# Designing a nanobody against a bacterial integron gene cassette protein

The target, an integron gene cassette protein: MTPERFNEIVGEIKDRFGVESEFEEEIEDIPEGKLSGIIFVTPVGKMKLEFSRTPSVVDSKTIYSKLQGSAGDTEYTYDLDDIKYSMKAYKDENGEWIEVEKTGLF

The starting nanobody, numbered sequentially along its chain: QVQLVESGGGLVQAGGSLRLSCAASGSVSSINIMGWYRQAPGKERELVAAILVADGSPYYADSVKGRFTISRDNAKNTVYLQMNSLKPEDTAVYYCAAPESLLSPDYWGQGTQVTVSS

Folding the sequences together gives this model.
């Protein structure tokens, strides 16, 4: 999945169904990470399409706190030159977003 | 191309049940959504129920939730609509539709009449 292909899909959705809303967010604790997408209404119900842009993780460490005696935060090292893209589709079920298989839908 | 054939319509008394079938033939491997629409005289065609082929996720219009159940037999490329607790308001021609994707034109059957009498 590429940004260009995602933009093509979004354009076709806008032409056929319109969009109810669009969003773009930075992903917490991920450098240069972005999450974007659209919410739209189809014959099979209200749907959300999410597109994520994240740098690859090349290392991780778990940091423990002796004061609390529990697992602490995980620290990640990223390769900002190796970007991963992902698209996910969701259907609204009584106010909850339930992921659906996107193969063949778009 | 894809051809859709509906069956199972008929006359039934209120409170009764019918089961509609929609058999798909032709380029069936390209079908990713199958659904049922209905049209009563003088009204627009409306969505009744649909199913996503890949994972079987169903959708129902509010007017039929709890009374109608959509299901699919993947081996036969056939979709069923089980209609229970039928009301006179359910009287319509019922059409099967099978778009290849959300972004593709729909294929339509010729329709099957359902008549629910008081």
């Amino acid at each position: 999945m590429t940004p260009e292909r995602f933009n093509e899909i979004v354009g076709e959705i806008k032409d056929r169904f319109g969009v109810e809303s669009e969003f773009e967010e930075e992903i917490e604790d991920i450098p240069e990470g972005k999450l974007s997408g659209i919410i739209f209404v189809t014959p099979v119900g209200k749907m959300k399409l999410e597109f994520s842009r994240t740098p690859s993780v090349v290392d991780s460490k778990t940091i423990y706190s002796k004061l609390q005696g529990s697992a602490g935060d995980t620290e990640y090292t990223y390769d900002l030159d190796d970007i991963k893209y992902s698209m996910k589709a969701y259907k609204d079920e009584n106010g909850e977003w339930i992921e659906v298989e996107k193969t063949g839908l778009f | 191309q894809v051809q859709l054939v509906e069956s199972g319509g008929g006359l039934v008394q209120a409170g009764g049940s019918l089961r509609l079938s929609c058999a798909a033939s032709g380029s069936v491997s390209s079908i990713n959504i199958m659904g049922w629409y209905r049209q009563a005289p003088g009204k627009e065609r409306e969505l009744v129920a649909a199913i996503l082929v890949a994972d079987g996720s169903p959708y129902y219009a509010d007017s039929v939730k709890g009374r109608f159940t959509i299901s699919r037999d993947n081996a036969k490329n056939t979709v069923y609509l089980q209609m229970n607790s039928l009301k006179p308001e359910d009287t319509a021609v019922y059409y099967c539709a099978a778009p290849e994707s959300l972004l593709s034109p729909d294929y339509w059957g010729q329709g099957t009449q359902v008549t629910v009498s008081s």

Nothing was measured at the bench; all structures and binding outcomes here are computed predictions.

## Step 1: N32L + S104R

After N32L + S104R, predicted binding was reduced. The substitutions made CDR1 more hydrophobic and added a positive charge to CDR3. Neither the starting baseline nor the variant could be placed reliably on the target, so no contacts explained the loss.

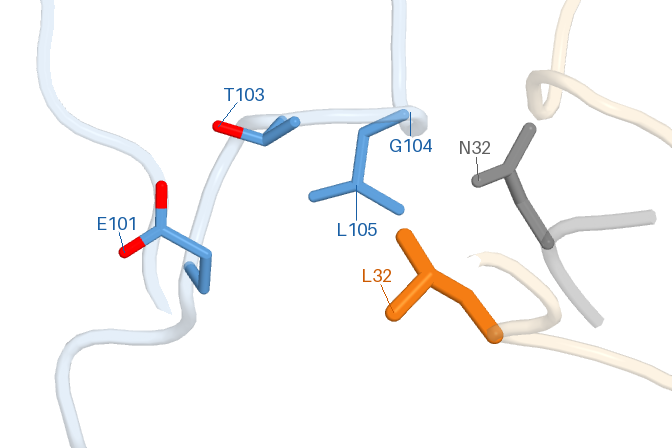
N32L near target Glu101, Thr103, Gly104 and Leu105, with the old side chain gray, the new one orange and target residues blue. Each close-up shows one of several predicted models, with close polar atoms joined by dashes; the discussion ignores those that don't recur across predictions.

## Step 2: N32V + L102D

Judged against the baseline, N32V + L102D diminished predicted binding. A branched hydrophobic side chain replaced an amide in CDR1, and an acid replaced leucine in CDR3. The binding geometry stayed uncertain, and neither substitution could be blamed separately.

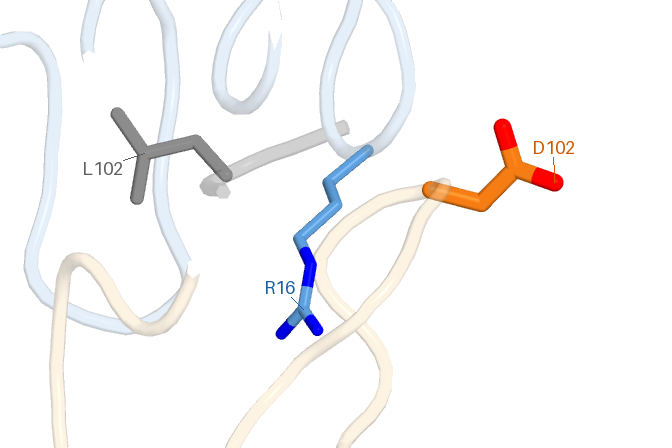
L102D near target Arg16, with the old binder laid onto the new pose.

## Step 3: N32Y + P58Y

The N32Y + P58Y variant was expected to bind less tightly than the baseline. Aromatic rings in CDR1 and CDR2 offered more surface for packing, but no dependable interface emerged. The starting sequence remained the baseline.

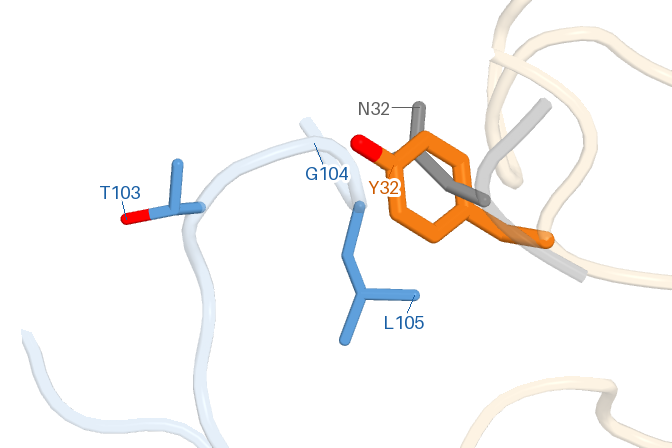
N32Y near target Thr103, Gly104 and Leu105.

## Step 4: L103F + D106Y

With L103F + D106Y, the binder was predicted to outperform the baseline by a wide margin. A well-defined complex appeared for the first time. In CDR3, Phe103 nestled against target Phe106 and the target's helical residues Ile9, Glu12, Ile13, Arg16 and Phe17, while its backbone hydrogen-bonded to that arginine. Binder Tyr106 rested against target Pro43.

Phenylalanine plausibly filled this largely hydrophobic patch better than leucine, although the substitutions came together and shared the credit. Both entered the baseline.

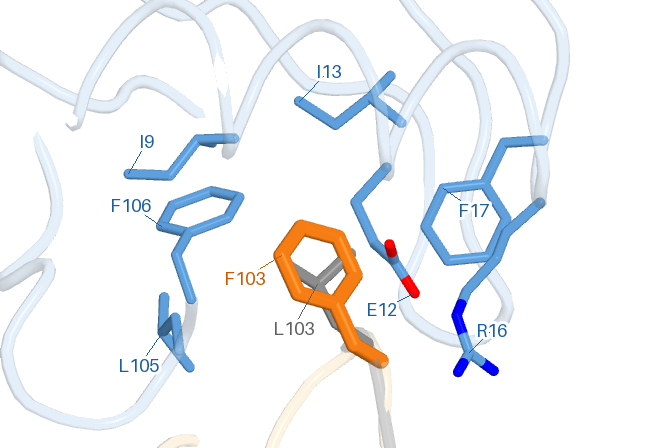
L103F among target Ile9, Glu12, Ile13, Arg16, Phe17 and Phe106.

## Step 5: E100R

Against the new baseline, E100R lost on predicted binding. This CDR3 position only grazed target Gly104, whether it held glutamate or arginine. The charge reversal may have mattered, but the contacts did not explain the result.

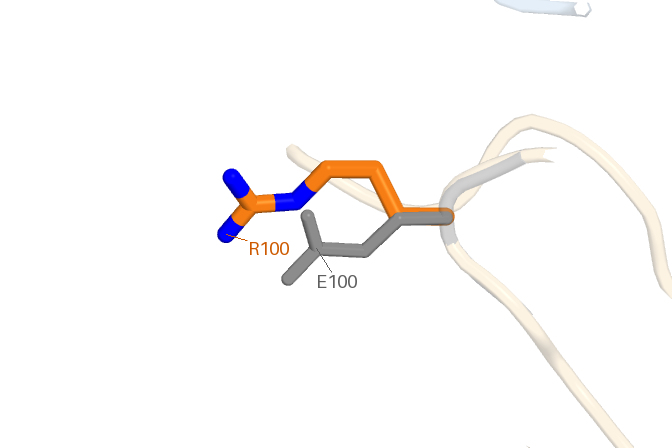
E100R, with no target residue close enough to be drawn.

## Step 6: D55S

Compared with the baseline, D55S produced about equivalent predicted binding. In CDR2, Asp55 had touched target Glu101 and hydrogen-bonded to its backbone; serine made no lasting contact. Binder Ala54 also left that glutamate, and binder Lys65 lost a hydrogen bond to target Asn94.

Meanwhile, binder Ile33 and Leu52 gained contact with target Val44, and binder Leu47 shifted from that valine to target Pro43. Gains and losses may have cancelled. The baseline kept Asp55.

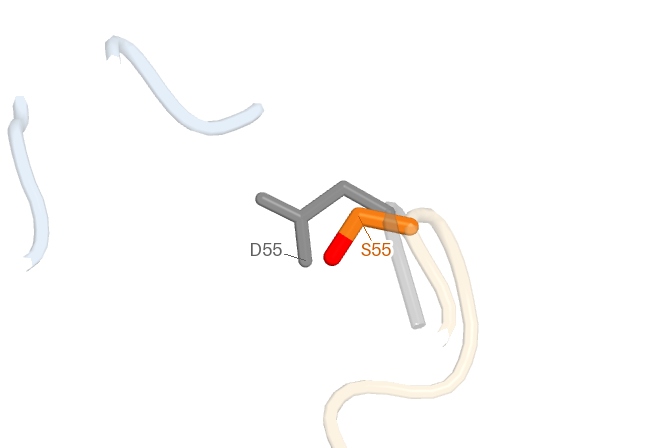
D55S, with the old binder laid onto the new pose and no target residue near enough to draw.

## Step 7: L102Y

Predicted binding after L102Y was greatly reduced. Binder Leu102 had fitted against target Phe17, Thr42 and Phe106, with a backbone-to-backbone hydrogen bond to target Leu105. With tyrosine, the binder no longer had a reliable placement. The larger ring and its polar hydroxyl probably did not suit the space that leucine occupied.

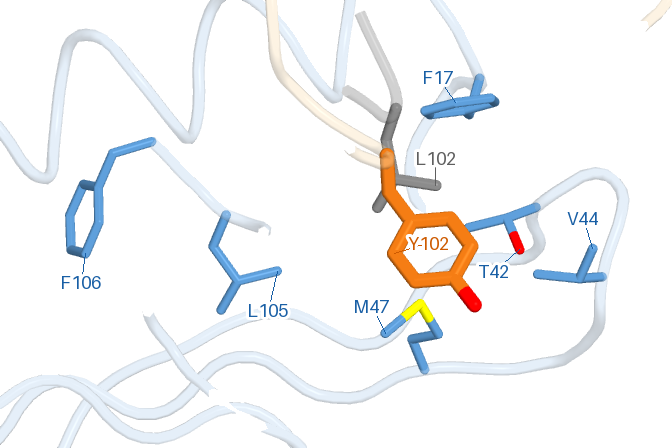
L102Y among target Phe17, Thr42, Leu105 and Phe106.

## Step 8: S57D + L102Y

Relative to the baseline, S57D + L102Y sharply diminished modelled binding. Binder Ser57, in CDR2, had only brushed target Lys91 and Val100. Aspartate might in principle pair with that lysine, but the complex again became uncertain. L102Y alone had been enough to cause such a loss, and S57D did not rescue it.

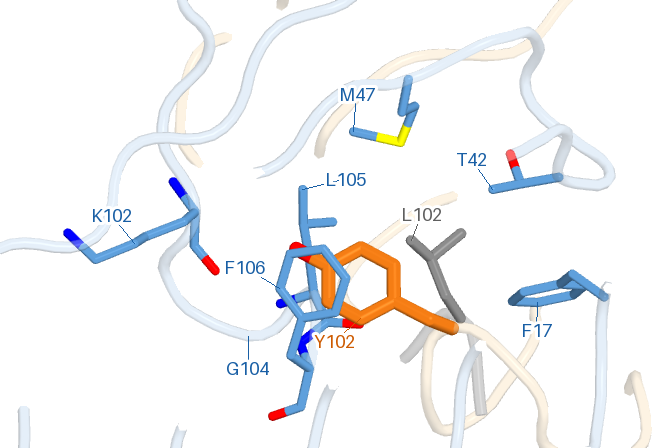
L102Y near target Phe17, Thr42 and Phe106, with the variant laid onto the earlier design's pose.

## Step 9: F103K + Y106M

The F103K + Y106M variant was expected to bind far less tightly than the baseline. It removed the CDR3 rings that had met the target helix and target Pro43, and left no well-defined pose. Burying a charged lysine among target Ile9, Ile13 and Phe17 would probably be costly, though its effect could not be separated from that of methionine.

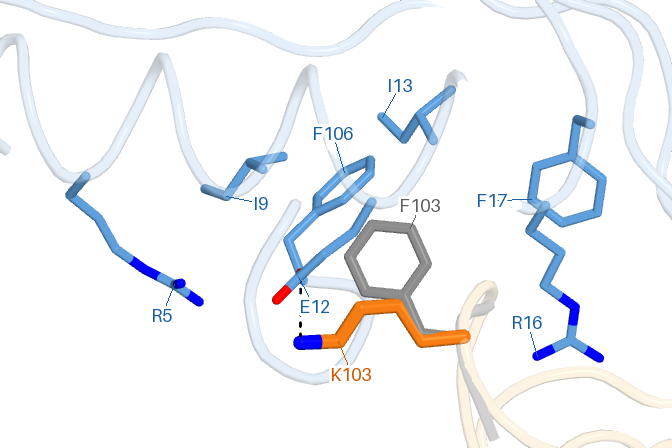
F103K beside target Ile9, Glu12, Ile13, Arg16, Phe17 and Phe106.

## Step 10: Y59R

With Y59R, the binder was predicted to underperform the baseline. Tyr59, in CDR2, had lain against target Val44 and Gly45. Arginine kept those contacts, reached target Pro43, and hydrogen-bonded to the backbone of target Thr42 and Pro43. Elsewhere, packing around target Val44 rearranged and binder Asp55 lost its hold on target Glu101.

The new hydrogen bonds apparently did not repay the cost, perhaps because a flat ring covered this loop better than a flexible, charged chain.

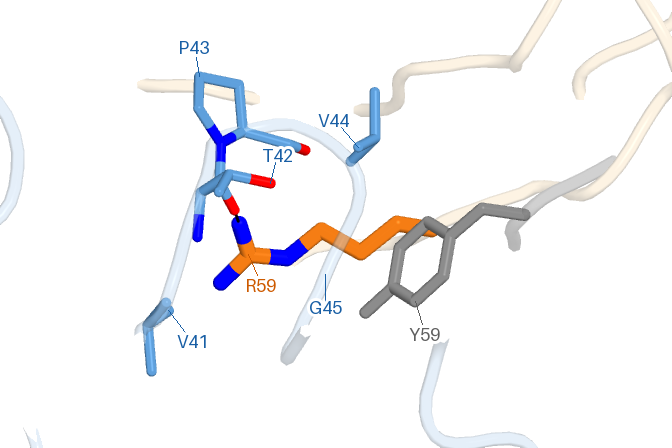
Y59R along target Thr42, Pro43, Val44 and Gly45.

## Step 11: S101D

Set against the baseline, S101D lost on computed binding. Both side chains at this CDR3 position touched target Leu105, but the variant lost contact between binder Leu47 and target Val44, and between binder Tyr106 and target Pro43. A charge beside the hydrophobic leucine may have unsettled the wider fit.

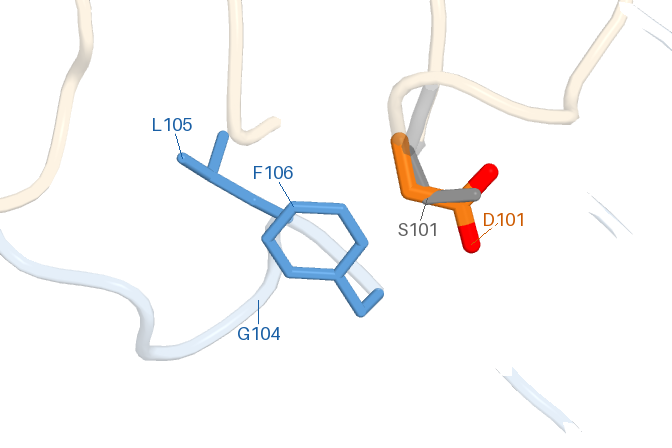
S101D beside target Gly104, Leu105 and Phe106.

## Step 12: L102E

L102E produced much looser predicted binding than the baseline. Leucine's contacts with target Phe17, Thr42 and Phe106 gave way to an uncertain pose. Removing water from a carboxylate is costly, and together with the tyrosine result this suggested a site suited to a moderately sized, nonpolar side chain.

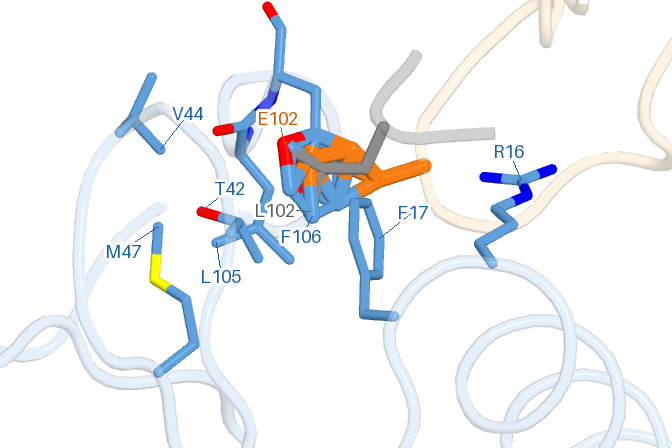
L102E among target Phe17, Thr42, Met47 and Phe106.

## Step 13: P99L

After P99L, predicted binding improved. Neither residue at this CDR3 position contacted the target consistently, and the only contact change was that binder Leu47 left target Val44, which did not explain the gain. Replacing the rigid proline may have let the loop settle more comfortably. P99L joined L103F and D106Y in the baseline.

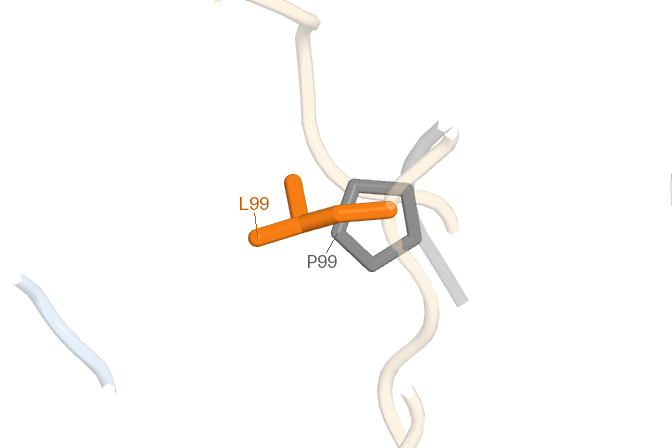
P99L, with no target residue close enough to be drawn.

## Step 14: L52K + L102D

Judged against the updated baseline, L52K + L102D greatly diminished predicted binding. Binder Leu52, in CDR2, had leaned on target Val100 and Leu105, while binder Leu102 had met target Phe17, Thr42 and Phe106. With both positions charged, no reliable pose remained. This echoed L102E, so the separate cost of L52K was unknown.

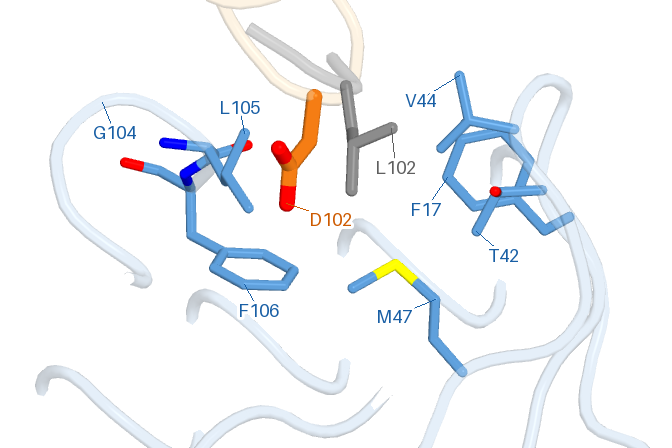
L102D near target Phe17, Thr42 and Phe106, with the variant laid onto the earlier design's pose.

## Step 15: A54H

The A54H variant was expected to bind about as tightly as the baseline. In CDR2, alanine had touched target Glu101, and histidine also reached target Thr103. The extra contact with this polar stretch brought no evident benefit, and Ala54 stayed in the binder.

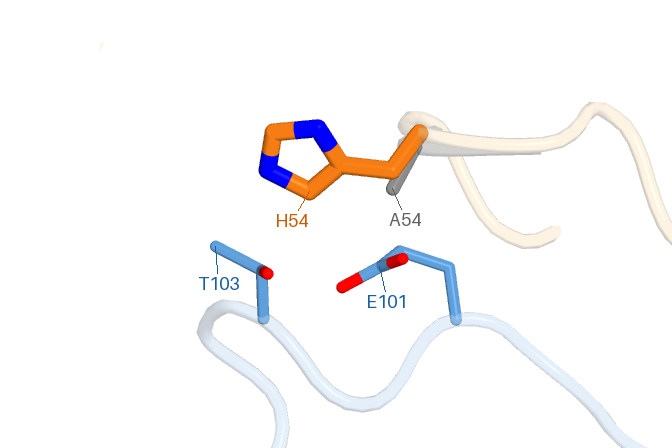
A54H beside target Glu101 and Thr103.

## Step 16: D55S

With D55S, now on a background containing Leu99, the binder was predicted to outperform the baseline. As before, serine gave up the hydrogen bond and packing with target Glu101, and binder Ala54 left that residue too. Binder Ile33 and Leu52 gained contact with target Val44 as binder Ala50 lost it, and framework Leu47 reached target Pro43.

Releasing the polar contact may have allowed better hydrophobic packing. Similar shifts had brought no gain in step 6, however, so the benefit seemed to depend on P99L. D55S was kept.

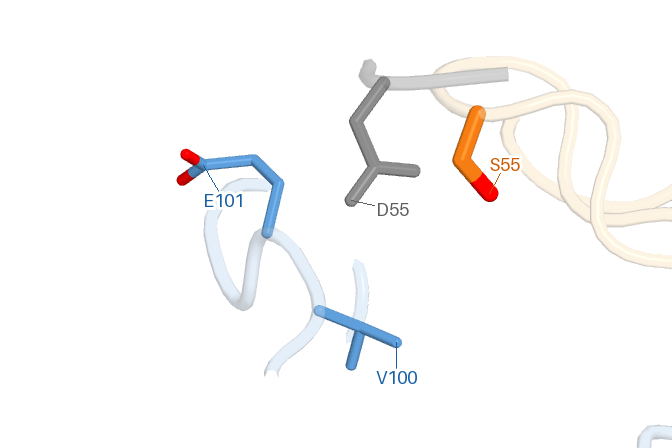
D55S near target Val100 and Glu101.

## The resulting design: D55S + P99L + L103F + D106Y

The best design, predicted to bind far better than the start, was: QVQLVESGGGLVQAGGSLRLSCAASGSVSSINIMGWYRQAPGKERELVAAILVASGSPYYADSVKGRFTISRDNAKNTVYLQMNSLKPEDTAVYYCAALESLFSPYYWGQGTQVTVSS

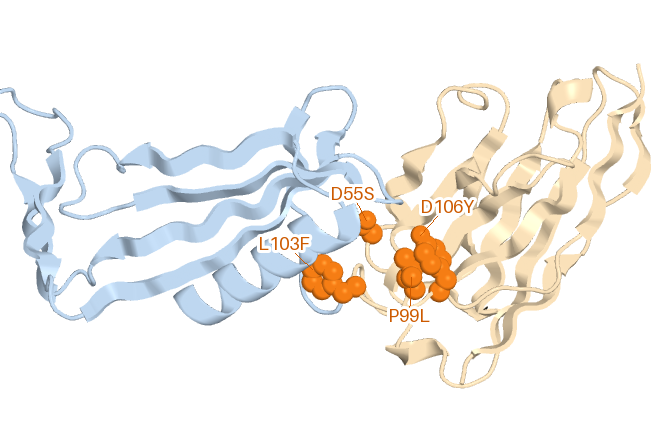
The whole final complex, with the target pale blue, the binder pale orange and the side chains that differ from the start as orange spheres.

## What this target wanted from a binder

The predictions favored a hydrophobic CDR3 anchor: leucine at binder position 102 against target Phe17, Thr42 and Phe106, and phenylalanine at 103 against the target helix. The binder's backbone secured this segment through hydrogen bonds to target Leu105 and Arg16. Binder Tyr106 arrived with Phe103 but was not among the final contacts, so its own value remained uncertain.

Around the anchor, nonpolar binder Ile33, Leu47 and Leu52 together covered target Pro43, Val44, Val100 and Leu105, and aromatic Tyr59 lay over target Val44 and Gly45. Small, polar Ser57 hydrogen-bonded to target Lys91 and Glu93. The predictions also preferred leucine to proline at binder position 99 and, with that in place, serine to aspartate at 55.

They disfavored tyrosine or an acid at binder position 102, aspartate at 101, arginine at 59 or 100, and removing the rings at 103 and 106 together. Overall, they favored well-fitted nonpolar packing, and added contacts or hydrogen bonds alone did not ensure a gain.